Interviewer: The target is the DNA repair protein RecO from Candidatus Roizmanbacteria, possibly just one domain of it. Target sequence: MSATIKTEALILKKNALLRKDVLVTLFTQEKGKLRVVAKGLKTLTSRRSPHVQTGNLLEVIVSSGSRGYYLQTTNLISGFGLLKKEPFKLEYLYTYFFMLDRLLPEEQPEPVVYIQTKQLLIDLSKSHRPHSFDFEQYVFMLLLRLGYIHEKKPLNQLMRMVEEIIQEKIPTDVIM
The binder is a minibinder of 79 residues. Starting sequence: MRRLSIDEFADILALIIKTSKDAMRRMMSLLQYLFRDNSDDEIAEFAEKIQQRAERTRDTRQAFYYQMALDQIEDYLAQ

Structure prediction before any mutation:
């Protein structure tokens, strides 16, 4: 039996599959993190391909079947294009979304984390300089809401804690 | 100064990712040169080479910056 859901979602990442298909990792408002297959996304005429980029906010229709989830339709709510033109904002966005992808449990709603992530995109869009955006606060709140810490710590310590939890290096120059 | 080949752009990007402490800024600068000096078809060919490297690499840092480069190229070609 297949079912569909209509939900707001943020794109965390994408991975190429065979035959122009793409595995898309979504952070959905209603169902938490979902991994969905987008059939034919890399087709030259795909209207969905420009929507599926890290940090984009979409409305999606996802179907579930015996073999997993499929991405049916996308409607772009915001692509945050202006912030993606600035190197420091882009690095903060991709670093945070890398952490979300690794830290979020599959199929578990995280409504506060979802709201905080949308707020991060808004605050980052409004920032004028690297030091006017409080990345440390966002990483702190993420770890707090997921239950890993209960006290604020310096950014370098927060980042090392994430690396220990996920058992891999965060591939960023943010604190280098 | 001669025009860089698509393979030379790919090698320079790989070097930036491997050696720089400011890889994002340097990558975006390299992409500006790519966009200025090459046709959309040549830029798409570059994107295909970077996509292949991103799929083959086991280095998380390479995959991270390659995906960002690909997203920047996609935005450029869509305008």
């Amino acid at each position: 039996m297949s079912a569909t859901i209509k939900t707001e979602a943020l794109i965390l990442k994408k991975n190429a599959l065979l035959r122009k298909d793409v595995l898309v990792t979504l952070f959905t408002q209603e169902k938490g993190k979902l991994r969905v297959v987008a059939k034919g996304l890399k087709t030259l005429t795909s209207r969905r391909s420009p929507h599926v980029q890290t940090g984009n906010l979409l409305e999606v229709i996802v179907s579930s079947g015996s073999r997993g989830y499929y991405l049916q339709t996308t409607n772009l709510i915001s692509g945050f294009g202006l912030l993606k033109k600035e190197p420091f904002k882009l690095e903060y966005l991709y670093t945070y979304f890398f952490m979300l992808d690794r830290l979020l449990p599959e199929e578990q709603p995280e409504p506060v984390v979802y709201i905080q992530t949308k707020q991060l995109l808004i605050d980052l869009s409004k920032s004028h300089r690297p030091h006017s955006f409080d990345f440390e606060q966002y990483v702190f709140m993420l770890l707090l809401r997921l239950g890993y810490i209960h006290e604020k710590k310096p950014l370098n310590q927060l980042m090392r804690m994430v690396e220990e939890i996920i058992q891999e290096k965060i591939p960023t120059d943010v604190i280098m | 100064m001669r025009r860089l080949s698509i393979d030379e752009f790919a090698d320079i990007l790989a070097l930036i990712i491997k050696t720089s402490k400011d890889a994002m800024r340097r990558m975006m600068s390299l992409l500006q040169y790519l966009f200025r000096d090459n046709s959309d078809d040549e830029i798409a060919e570059f994107a295909e080479k970077i996509q292949q490297r991103a799929e083959r690499t086991r280095d998380t840092r390479q995959a991270f910056y390659y995906q960002m480069a690909l997203d920047q190229i996609e935005d450029y070609l869509a305008q």
How does this starting design sit on the target?

Designer: Mostly through its helix 4. Arg61 forms a salt bridge with the target's Asp173, Phe64 lies against the target's Tyr94, Phe98, Pro171 and Thr172, and Met68 covers Tyr94. Farther along, Asp71 and Glu74 both pair with the target's Lys14, while Gln72 hydrogen-bonds to the backbone of Lys84. Helix 2 adds Met24 and Met28 against the target's Pro87, and helix 3 adds Glu55, paired with Lys42. All of this, the effects of replacements included, comes from computer-predicted structures scored where the two chains meet, not from measurement.

Interviewer: This design is the first reference. One candidate combines Asp22→Pro, Gln51→Lys, Arg61→Gln and Gln72→Arg. What happens?

Designer: The candidate is predicted to impair binding, so the reference stays. Gln61 still touches the target's Pro171 but has no salt bridge with Asp173. Arg72 reaches the target's Gln53, yet gives up the bond to the backbone of Lys84 and sits close to that lysine's like charge. Pro22 and Lys51 make no steady contact. Lost charge pairing probably contributes, but the four replacements can't be separated.

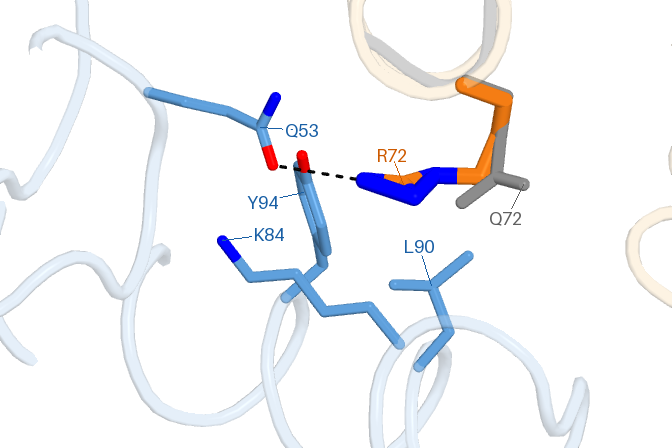
Gln72→Arg on the binder, old side chain gray and new one orange, with target residues Gln53, Lys84, Leu90 and Tyr94 in blue. These views use one predicted model apiece and draw its polar contacts as dashes; a bond that most other predictions lack is treated as absent in the text.

Interviewer: Now a single replacement near the end of helix 4: Ala78→His. Does the larger side chain matter?

Designer: No clear change in binding is predicted, and the reference stands. Ala78 has no steady contact with the target; His78 rests on the target's Pro50. One added contact at the rim is perhaps too little to shift the result.

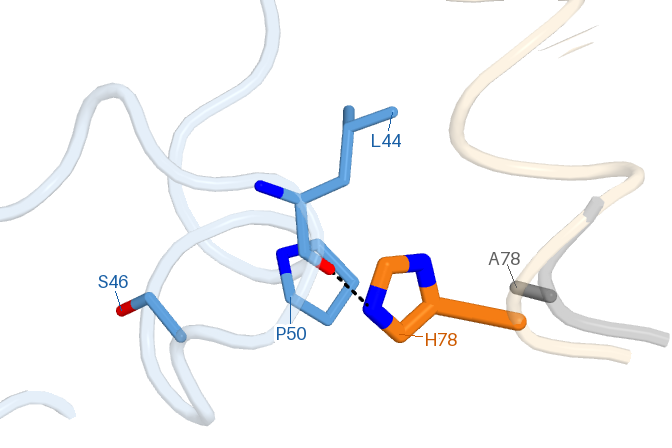
Ala78→His on the binder, near target residues Leu44, Ser46 and Pro50.

Interviewer: The following candidate carries Asp22→Tyr, Met24→Trp, Gln67→Glu and Glu74→Gln. How does it fare?

Designer: It is predicted to impair binding badly, and is dropped. There are gains: the backbone of Tyr22 bonds to the target's Asp173, and Glu67 reaches Lys13, Lys14 and Thr54. Against that, Trp24 keeps the target's Leu90 and Glu91 but loses Pro87, and Gln74 loses both the salt bridge with Lys14 and the hydrogen bond to Ser49. An uncharged glutamine can't replace that salt bridge, which may be part of the cost; the contacts don't show which replacement weighs most.

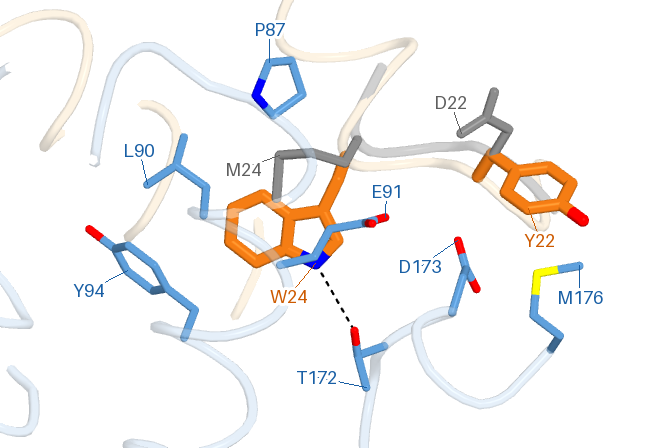
Met24→Trp and Asp22→Tyr on the binder, with target residues Pro87, Leu90, Glu91, Tyr94, Thr172, Asp173 and Met176.

Interviewer: Arg61→Glu alone, then. What does reversing the charge do?

Designer: Binding is predicted to be heavily impaired, so Arg61 remains. Glu61 still lies against the target's Pro171, but the salt bridge with Asp173 is gone. Ala23 and Tyr65 also lose their hydrogen bonds to Asp173, and Tyr65 loses its bond to Glu91. The likely reason is repulsion: two acids now face each other.

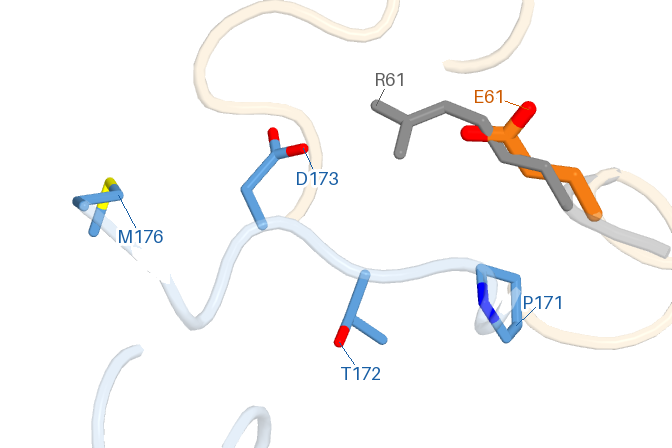
Arg61→Glu on the binder, facing target residues Pro171, Thr172, Asp173 and Met176.

Interviewer: And a charge reversal in the other direction, Glu74→Lys?

Designer: This one, too, is predicted to impair binding, though less severely, and the reference is unchanged. Glu74 pairs with the target's Lys14 and hydrogen-bonds to Ser49. Lys74 loses both and leaves two positive charges near each other, which probably accounts for the drop.

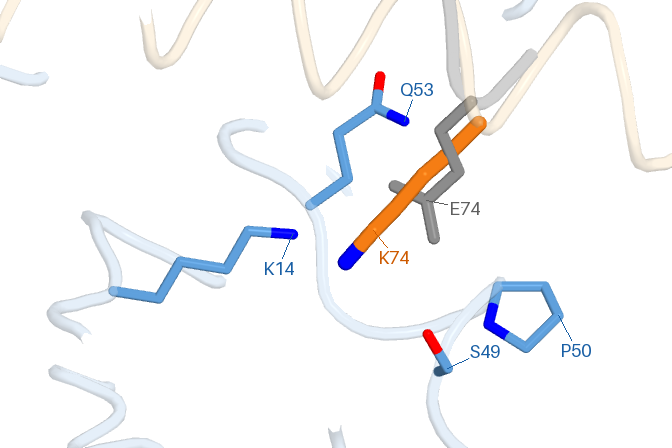
Glu74→Lys on the binder, near target residues Lys14, Ser49, Pro50 and Gln53.

Interviewer: Met68→Val trims a side chain in the middle of helix 4. Is it better or worse?

Designer: Better: the replacement is predicted to improve binding, and the candidate becomes the new reference. Val68 still covers the target's Tyr94, just as Met68 does. Elsewhere, Arg25 now touches Pro87 and Tyr65 lies against Glu91. The contacts at position 68 itself don't explain the gain; the most they show is that a smaller hydrophobic side chain is enough here.

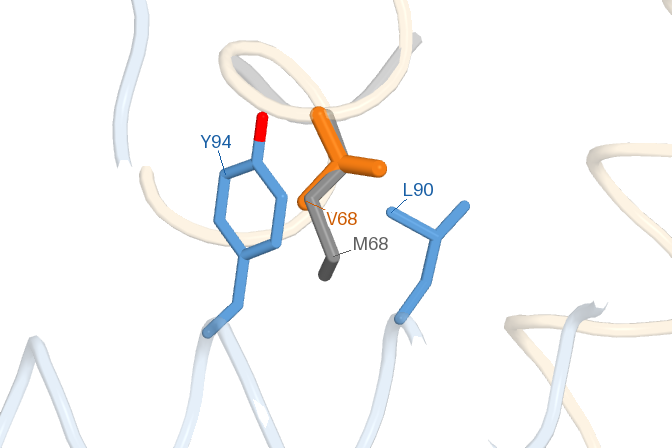
Met68→Val on the binder, beside target residues Leu90 and Tyr94.

Interviewer: With Val68 in place, a candidate takes Met24→Arg, Arg61→Trp, Glu74→Arg and Leu77→Asn together. What is the result?

Designer: A large predicted impairment, and the reference holds. The model finds no placement of this candidate that can be trusted, so its new contacts can't be described. In the reference, Met24 covers the target's Pro87, Leu90 and Glu91, Arg61 pairs with Asp173, and Glu74 pairs with Lys14; Leu77 contributes little. Disturbing three such positions at once may be too much, but no single one can be blamed.

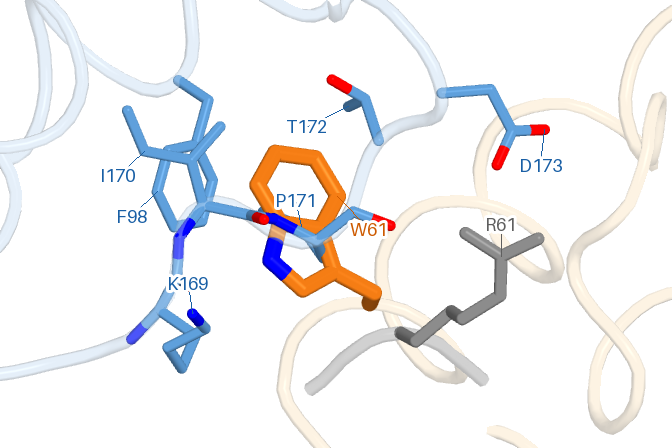
Arg61→Trp on the binder, the variant laid onto the earlier design's pose, with target residues Phe98, Lys169, Ile170, Pro171, Thr172 and Asp173.

Interviewer: Phe64→Trp swaps one aromatic side chain for a larger one. Does the target accept it?

Designer: Not well: it is predicted to impair binding, and Phe64 stays. Trp64 keeps the target's Tyr94, Phe98 and Pro171 but loses Thr95 and Thr172. Its neighbours suffer as well, with Thr60 leaving Phe98 and Tyr65 losing contacts to Glu91 and Asp173. The extra bulk probably fits this spot poorly.

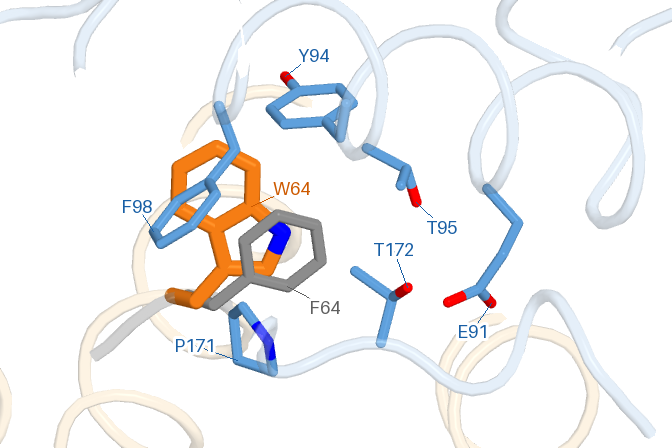
Phe64→Trp on the binder, with target residues Glu91, Tyr94, Thr95, Phe98, Pro171 and Thr172.

Interviewer: Val68→Asp puts a charge at the position replaced earlier. What follows?

Designer: Binding is predicted to be strongly impaired, and Val68 is kept. Asp68 does gain a hydrogen bond to the target's Tyr94 and still touches its ring. However, Asp71 loses its own bond to Tyr94, and Gln72 loses the backbone of Lys84. A charged group is probably a poor substitute for a hydrophobic one against this aromatic residue.

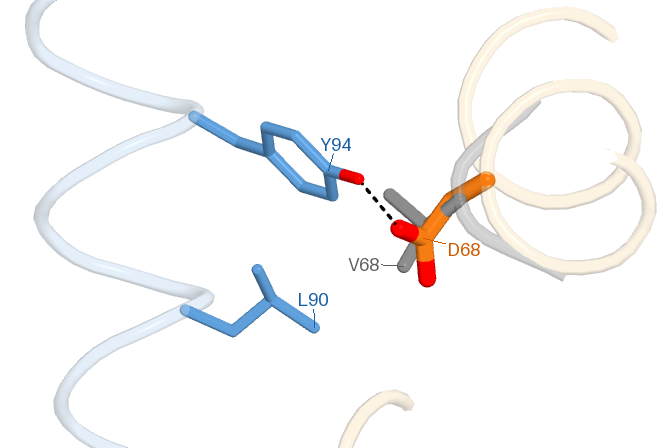
Val68→Asp on the binder, beside target residues Leu90 and Tyr94.

Interviewer: Ala78→His returns, now on the Val68 reference. Is the answer different?

Designer: It isn't; binding is predicted to stay about the same, and Ala78 remains. His78 hydrogen-bonds to the backbone of the target's Leu44 and packs against Leu44 and Pro50, where Ala78 makes only slight contact. Why these additions don't register is not clear from the contacts.

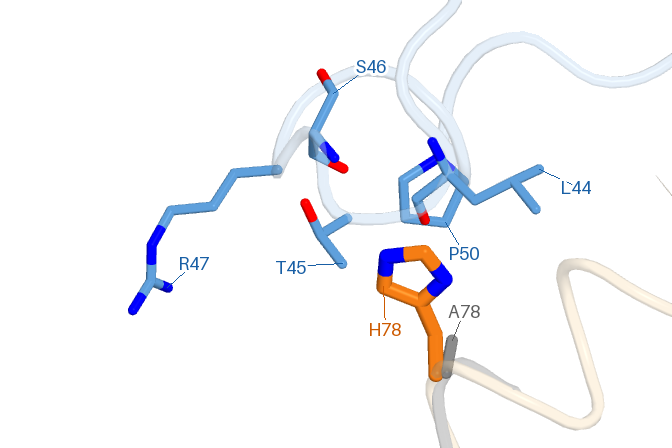
Ala78→His on the binder, near target residues Leu44, Thr45, Ser46, Arg47 and Pro50.

Interviewer: Next come Lys21→Glu, Ala23→Arg, Arg61→Val and Ala78→Gly in one candidate. Where does that land?

Designer: Level with the reference, as far as the prediction can tell, so nothing is carried forward. Val61 keeps the target's Pro171 but can't pair with Asp173. Arg23 forms that salt bridge instead, from helix 2. One positive charge may be standing in for the other, which would fit the even result. Glu21 and Gly78 touch the target only lightly.

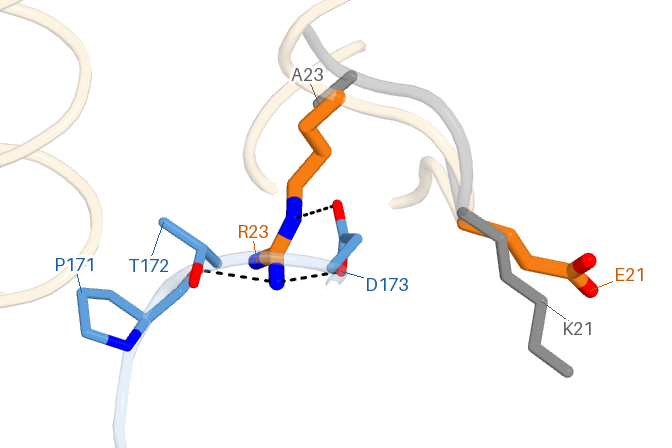
Ala23→Arg and Lys21→Glu on the binder, near target residues Pro171, Thr172 and Asp173.

Interviewer: Phe64→Val goes smaller where tryptophan went larger. What is the effect?

Designer: Little or none: predicted binding is about the same, and Phe64 stays in the reference. Val64 holds on to the target's Tyr94 and Pro171 while losing Thr95, Phe98 and Thr172. Tyr65 picks up Thr172 but leaves Glu91. Val64 is still hydrophobic, which may be why the loss of area is tolerated.

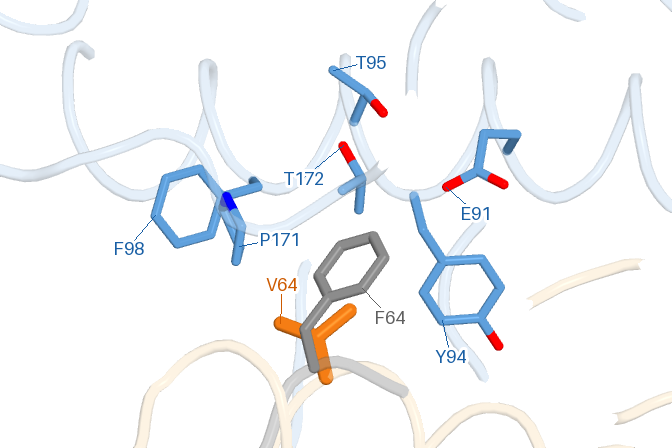
Phe64→Val on the binder, with target residues Glu91, Tyr94, Thr95, Phe98, Pro171 and Thr172.

Interviewer: Asp75→Glu lengthens an acid by one carbon. Does the reach help?

Designer: Predicted binding doesn't move noticeably, and the reference is kept. Asp75 hydrogen-bonds to the target's Gln53; Glu75 packs on Gln53 instead and forms a salt bridge with Lys84. Meanwhile Glu55 loses its salt bridge with Lys42, so one charge pair may offset the other.

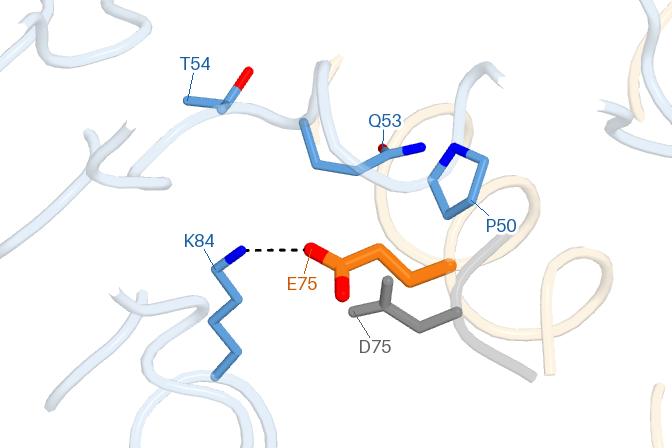
Asp75→Glu on the binder, near target residues Pro50, Gln53, Thr54 and Lys84.

Interviewer: Glu74→Asp shortens the acid next to it. And here?

Designer: Again about even in the prediction, with Glu74 retained. Asp74 preserves the salt bridge with the target's Lys14, and keeping the negative charge probably matters more than its length. Around it, Glu55 loses Lys42, and Asp71 trades its contacts with Gln53 for one with Thr54.

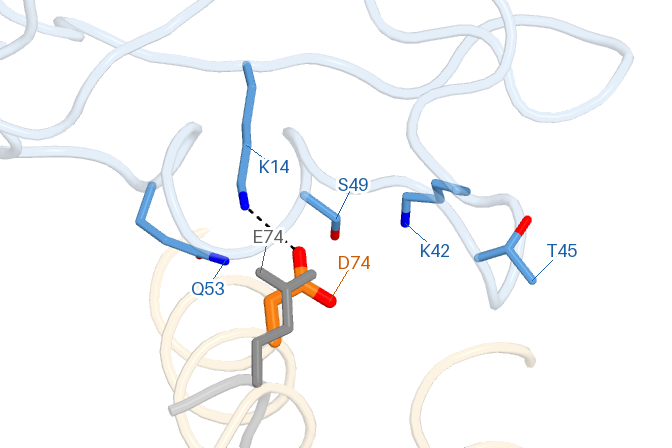
Glu74→Asp on the binder, near target residues Lys14, Lys42, Thr45, Ser49 and Gln53.

Interviewer: Another candidate joins Ala14→Leu, Gln52→Arg, Ala54→Leu and Tyr66→Leu. What do these do?

Designer: Nothing clear: binding is predicted to be about the same, and the reference stays. None of the four positions has steady contact with the target, before or after, which probably explains the flat result. Some contacts to the target's Gln53 shift: Glu74 gains a hydrogen bond, while Asp71 and Asp75 lose theirs.

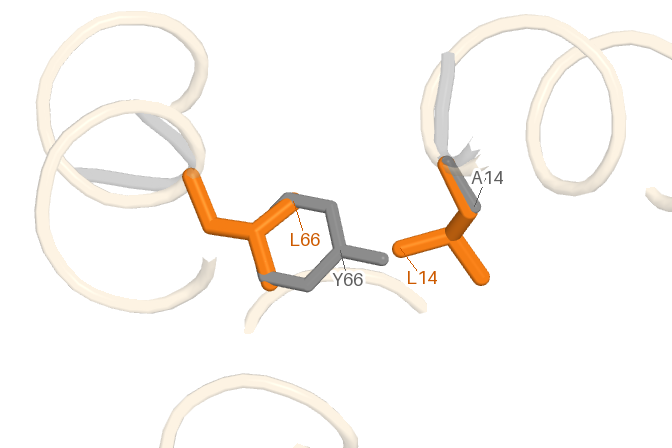
Ala14→Leu and Tyr66→Leu on the binder, with no target residue close enough to be drawn.

Interviewer: Then there is Ala44→Leu, Glu74→Val, Asp75→Leu and Ala78→His, which removes two acids. How does it come out?

Designer: This candidate is predicted to improve binding and becomes the new reference. Val74 gives up the salt bridge with Lys14 but packs on the target's Leu44, Ser49 and Pro50. The binder's Leu44 meets the target's Leu44 and Thr45, Leu75 lies on Gln53, and His78 bonds to the backbone of Thr45 and Ser46. The added hydrophobic contact probably outweighs the lost charge pair, though the share of each replacement is unknown.

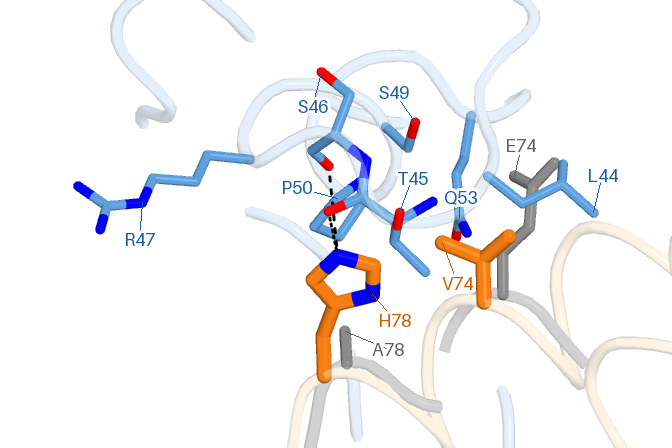
Glu74→Val and Ala78→His on the binder, with target residues Leu44, Thr45, Ser46, Arg47, Ser49, Pro50 and Gln53.

Interviewer: On that reference, a candidate brings Glu48→Trp, Val68→Leu, Asp71→Ala and Gln72→Asn. What is predicted?

Designer: A large impairment of binding, so the reference remains. Leu68 covers the target's Tyr94 and adds Leu90, but Ala71 loses the salt bridge with Lys14 and the hydrogen bonds to Gln53 and Tyr94. Asn72 no longer bonds to the backbone of Lys84, and Trp48 finds no steady contact. The lost polar contacts are a plausible cause, with the four replacements inseparable.

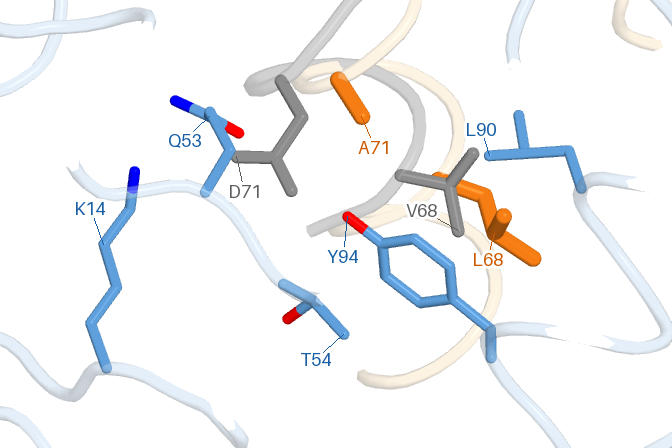
Asp71→Ala and Val68→Leu on the binder, near target residues Lys14, Gln53, Thr54, Leu90 and Tyr94.

Interviewer: Which design is the best overall?

Designer: The one with Leu44, Val68, Val74, Leu75 and His78, which is predicted to bind better than the starting design. Final sequence: MRRLSIDEFADILALIIKTSKDAMRRMMSLLQYLFRDNSDDEILEFAEKIQQRAERTRDTRQAFYYQVALDQIVLYLHQ

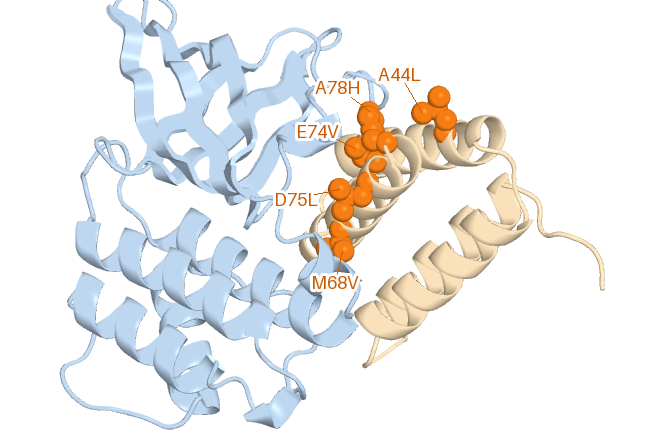
The whole final complex, target pale blue and binder pale orange, with side chains that differ from the start as orange spheres.

Interviewer: So what does this target want from a binder?

Designer: At position 61, the predictions favor a positive charge facing the target's Asp173. Glutamate there is costly on its own, while valine breaks even only alongside Arg23, which can supply the charge instead. At 64, they favor a hydrophobic side chain no larger than phenylalanine: valine holds level, tryptophan does not. At 68, against Tyr94, they favor valine over methionine and strongly disfavor aspartate; leucine appears only in a failing combination, so it remains unsettled.

Position 74 accepts an acid that pairs with Lys14, or, in the combination that improves, a valine packed near Pro50. Lysine is the one to avoid. Leu44, Leu75 and His78 belong to that same combination, so their separate worth is uncertain; histidine at 78 changes little by itself. Keeping Met24, Asp71 and Gln72 also looks prudent, since replacements there appear only in candidates predicted to be worse, though always in company. Replacements that never reach the target, such as those at 14, 52, 54 and 66, offer little to gain.